# Fitting a helical minibinder to a Bacteroidota sigma factor

A long hydrophobic surface bordered by charged residues asks two things of a binder: nonpolar side chains that fit its contours, and polar ones that suit its edges. Here that surface belongs to a Sigma-70 family RNA polymerase sigma factor from Bacteroidota, and the binder is a three-helix protein of 85 residues. All structures and binding outcomes described here are computed, not measured.

Target sequence: MSSSLGQTDKELTALLKSGSVLAFTQLYHKYSPKMYVNMFKMVKDKEVVEEMIQVLFSRIWHQRETITYERDFSGYLYRAGSHLVCDFYRKLESDRKMTAHFKSTITDHYSHIEEKIFFKESENLLQQALAELSPQQRQVYQLCKLDGFSYKETATKLGISPHTVKEYLSKAKNVVKSYMVKNMEIVTFLMCCFYIVLCY

Starting binder: SSPLKQHMLKITRFVVETYEKIYDDISIEQLQKAIDLLEDLIEATEDYIKKHPDEDNTEFKELLEDMKKQLKLGKEKRKEKIANQ

Each variant makes one substitution in the parent sequence, the best binder so far, and only a predicted improvement is carried forward.

## Tyr48 to Met

The predicted effect of Tyr48 to Met on binding, judged against the parent sequence, is neutral. Either side chain on helix 2 rests against target Leu198, suggesting that this contact needs no aromatic ring.

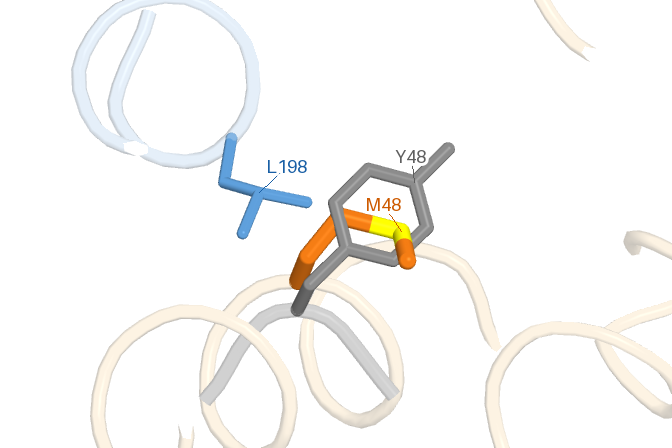
Tyr48 to Met beside target Leu198, with the old side chain gray, the new one orange and the target blue. Each close-up shows one of several predicted models, with close polar atoms joined by dashes; some don't hold up in repeat predictions, and the text doesn't count them.

## Tyr19 to Met

With Tyr19 changed to Met, the binder is expected to bind about as strongly as its parent. Methionine takes over the packing from helix 1 against target Met191, apparently an even exchange.

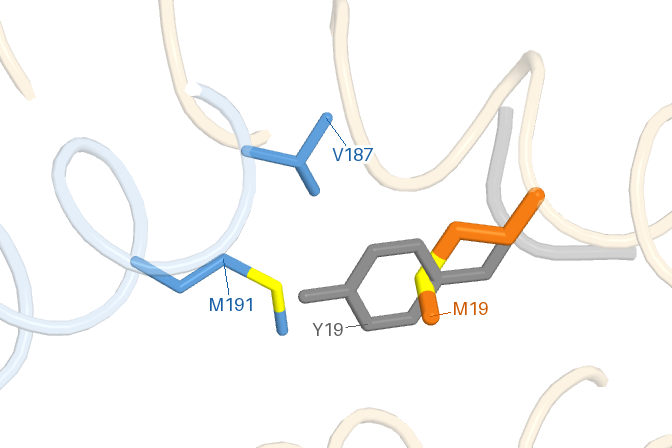
Tyr19 to Met near target Val187 and Met191.

## Ile11 to Leu

Ile11 to Leu in helix 1 produces modelled binding comparable to the parent's. The differently branched isomer still meets target Ser122 and Leu126, while trading Phe118 for another hydrophobic partner, Leu190.

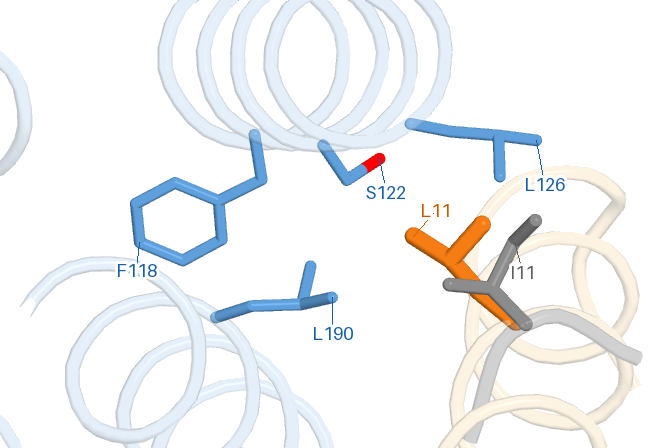
Ile11 to Leu among target Phe118, Ser122, Leu126 and Leu190.

## Leu41 to Ala

The computed affinity conferred by Leu41 to Ala roughly equals that of the parent. Leucine on helix 2 touches target Met191, Phe194 and Tyr195, whereas alanine reaches only Phe194. Leucine's extra bulk therefore seems to bring little net benefit.

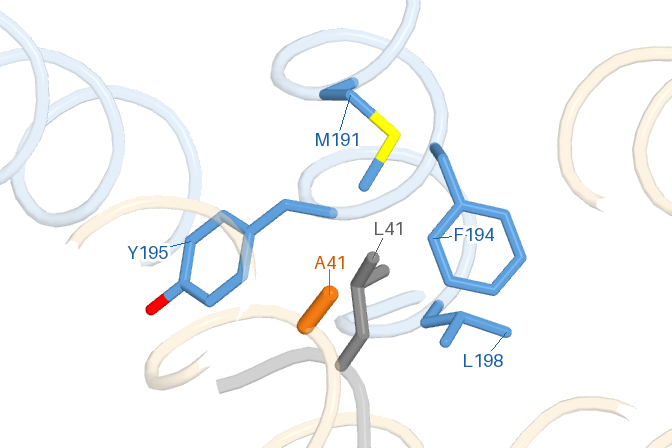
Leu41 to Ala with target Met191, Phe194, Tyr195 and Leu198.

## Val15 to Ile

The predicted effect of Val15 to Ile is an improvement, and it enters the parent sequence. Valine on helix 1 lies against target Met180 and Met191, while isoleucine meets Leu190 and Met191. Its additional carbon probably fills this nonpolar space more snugly.

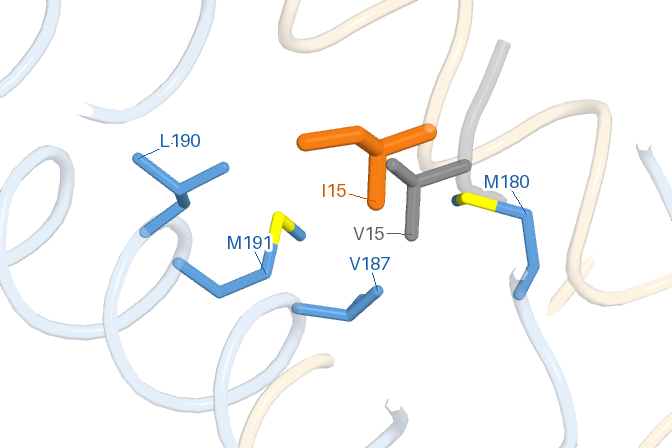
Val15 to Ile among target Met180, Val187, Leu190 and Met191.

## Leu41 to Glu

With Leu41 changed to Glu, the binder is predicted to bind more weakly than its parent, so leucine stays. Glutamate remains against target Met191 and Tyr195 but loses Phe194. Since alanine gives up packing without evident harm, the likelier cost is placing a negative charge in hydrophobic surroundings.

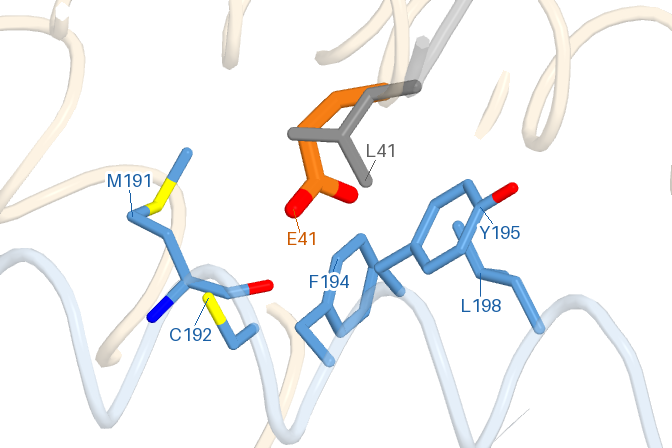
Leu41 to Glu with target Met191, Cys192, Phe194, Tyr195 and Leu198.

## Leu41 to Asn

Leu41 to Asn, compared with the parent, produces tighter modelled binding and is kept. In place of leucine's purely nonpolar contacts, asparagine hydrogen-bonds to the target backbone at Met191 and Tyr195 while still leaning on Tyr195. A neutral amide plausibly supplies bonds that alanine cannot, without the burden of glutamate's charge.

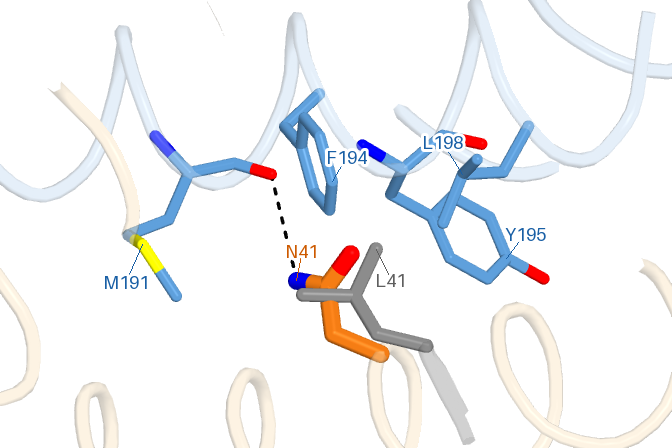
Leu41 to Asn with target Met191, Phe194, Tyr195 and Leu198.

## Lys21 to Asp

The predicted affinity conferred by Lys21 to Asp exceeds that of the parent, and this variant replaces it. The helix 1 lysine lies against target Lys177 and hydrogen-bonds to it through the binder backbone. Aspartate only grazes target Lys173 and Lys177, so the gain may be electrostatic: a negative charge replaces a positive one beside these lysines.

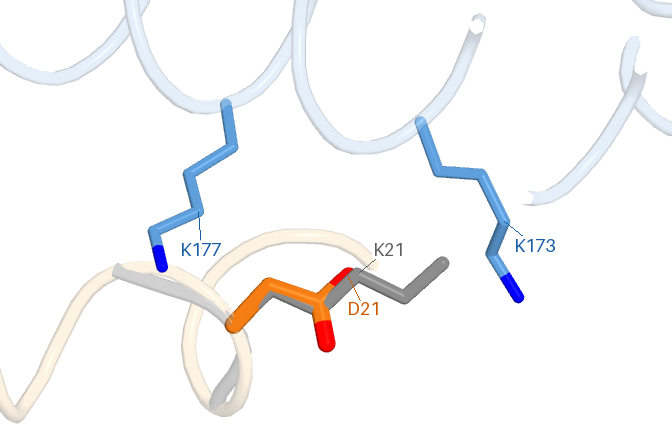
Lys21 to Asp near target Lys173 and Lys177, with the old binder overlaid on the new pose.

## Leu37 to Tyr

The computed effect of Leu37 to Tyr on binding is neutral. From helix 2, both residues contact target Thr188, Met191 and Cys192, so the ring fits but finds no additional partner.

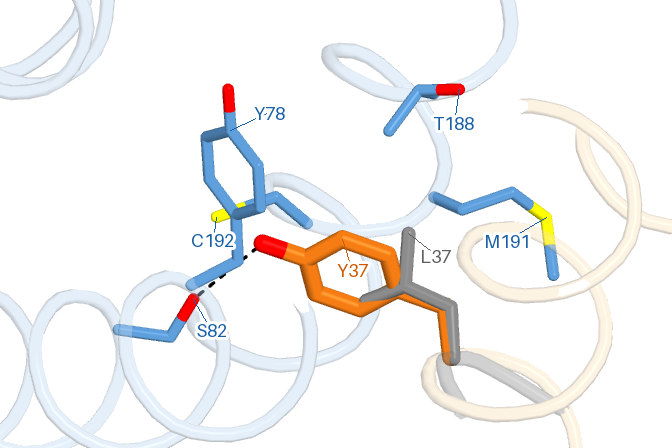
Leu37 to Tyr near target Thr188, Met191 and Cys192, with the old binder overlaid on the new pose.

## Asp25 to Glu

With Asp25 changed to Glu, the binder is expected to hold about as firmly as its parent. At the end of helix 1, aspartate forms a salt bridge with target Lys177, whereas the longer glutamate rests on Val181. The loss and gain may offset each other.

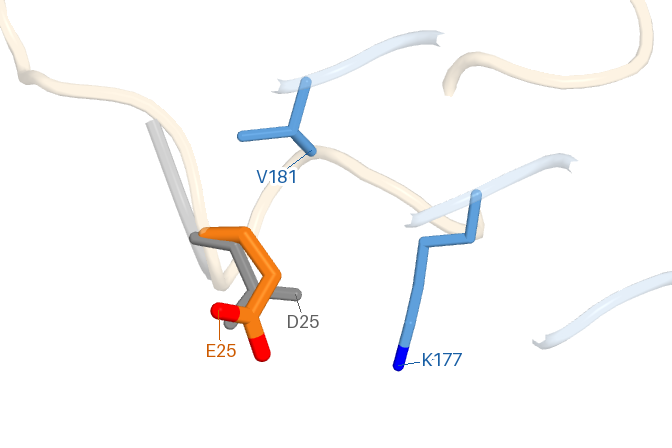
Asp25 to Glu beside target Lys177 and Val181.

## Ile15 to Met

Ile15 to Met produces essentially equivalent predicted binding, so isoleucine remains. Methionine keeps the current parent's contacts with target Leu125, Leu190 and Met191 and adds Met180 and Val187. The contacts alone do not explain why this wider reach brings no gain.

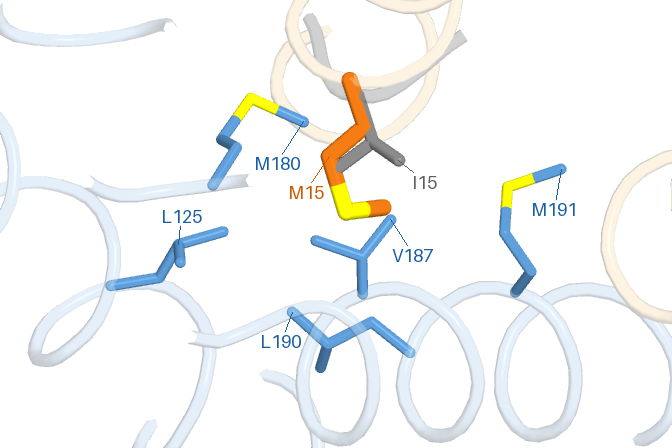
Ile15 to Met among target Leu125, Met180, Val187, Leu190 and Met191.

## Lys33 to Thr

The modelled affinity conferred by Lys33 to Thr surpasses the parent's, and the substitution is retained. In the parent, this helix 2 lysine has no lasting contact with the target. Threonine hydrogen-bonds to target Asp72 and sits against Gly75, perhaps because a short side chain is easier to hold in place. Contacts near the start of helix 1 also shift, so the benefit may not be wholly local.

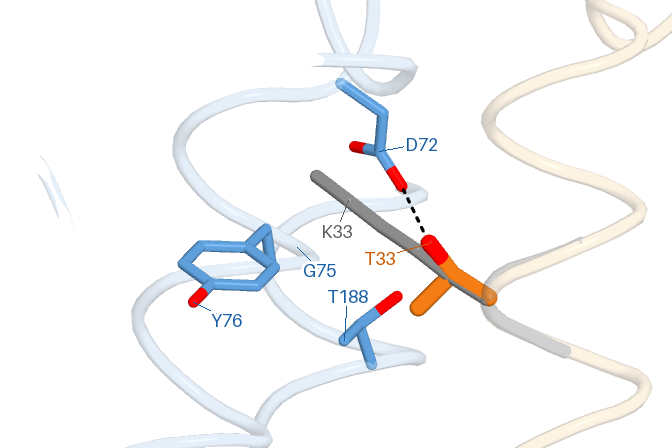
Lys33 to Thr near target Asp72 and Gly75, with the old binder overlaid on the new pose.

## Ile22 to Val

Judged against the parent, the predicted effect of Ile22 to Val is neutral. The smaller helix 1 residue keeps target Lys177 and Val181 but no longer reaches Met184, a contact that appears dispensable.

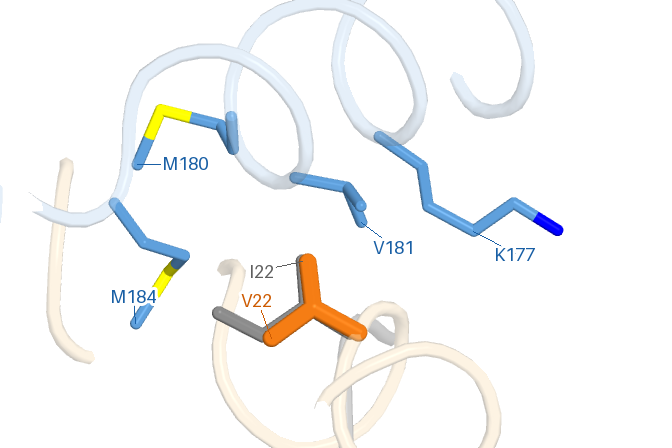
Ile22 to Val with target Lys177, Met180, Val181 and Met184.

## Gln30 to Met

With Gln30 changed to Met, the binder is computed to bind about as well as its parent. Glutamine on helix 2 touches target Asp72 and Met184. Methionine, although more hydrophobic, retains only Asp72.

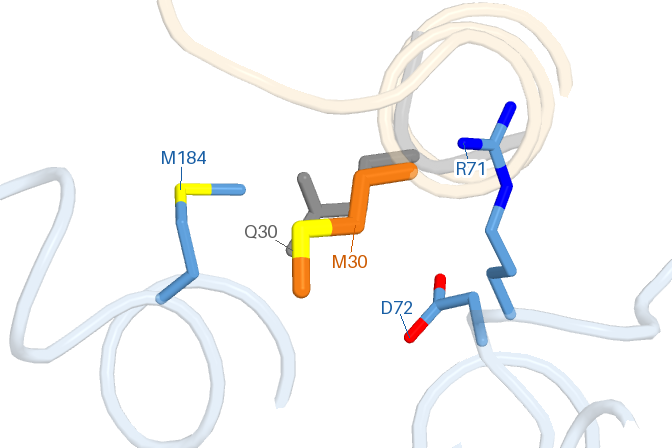
Gln30 to Met near target Arg71, Asp72 and Met184.

## Lys5 to Arg

Lys5 to Arg in helix 1 produces much the same predicted binding as the parent. Arginine preserves lysine's packing against target Val197, hydrogen-bonds to that residue's backbone and reaches Leu198. Why these additions do not help is unclear.

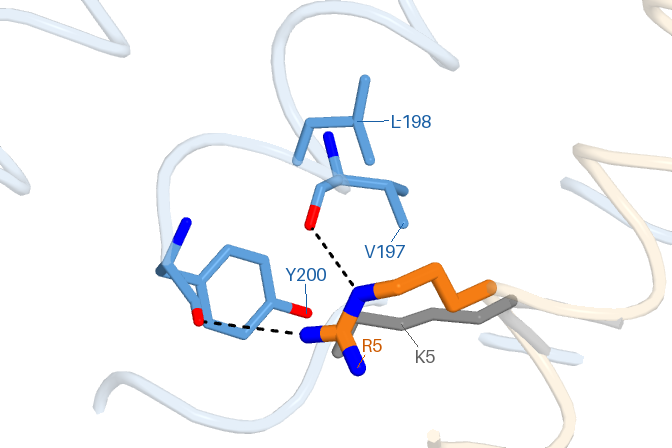
Lys5 to Arg beside target Val197, Leu198 and Tyr200.

## The resulting binder

The best design combines Val15 to Ile, Leu41 to Asn, Lys21 to Asp and Lys33 to Thr. It is predicted to bind far better than the starting binder, with a confidently modelled interface.

Final binder: SSPLKQHMLKITRFIVETYEDIYDDISIEQLQTAIDLLEDNIEATEDYIKKHPDEDNTEFKELLEDMKKQLKLGKEKRKEKIANQ

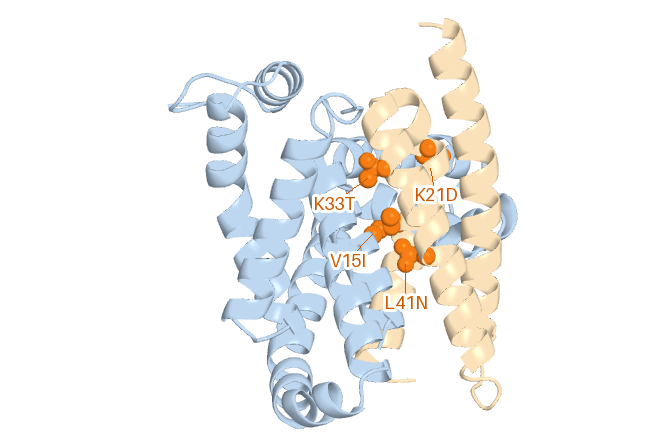
The final complex, with the target pale blue, the binder pale orange and the substituted side chains as orange spheres.

## What this target wants

The predictions favor a hydrophobic face on helix 1, where binder Met8, Ile11, Phe14 and Ile15 cover a target surface that includes Leu126, Met180, Met191 and Phe194. At position 15, isoleucine outperforms valine, and methionine does about as well as isoleucine. Binder Leu37, Ala44, Tyr48, Phe60 and Leu63 extend the nonpolar interface from the other helices.

Among polar binder residues, the models favor a neutral amide at 41 to bond with the target backbone, threonine at 33 beside target Asp72, and aspartate at 21 near target Lys173 and Lys177. Binder Asp25 and Asp40 supply salt bridges to target Lys177 and Arg79, respectively.

The predictions argue against glutamate at 41 and lysine at 21 or 33. They also give little reason to enlarge a side chain merely to touch more of the target.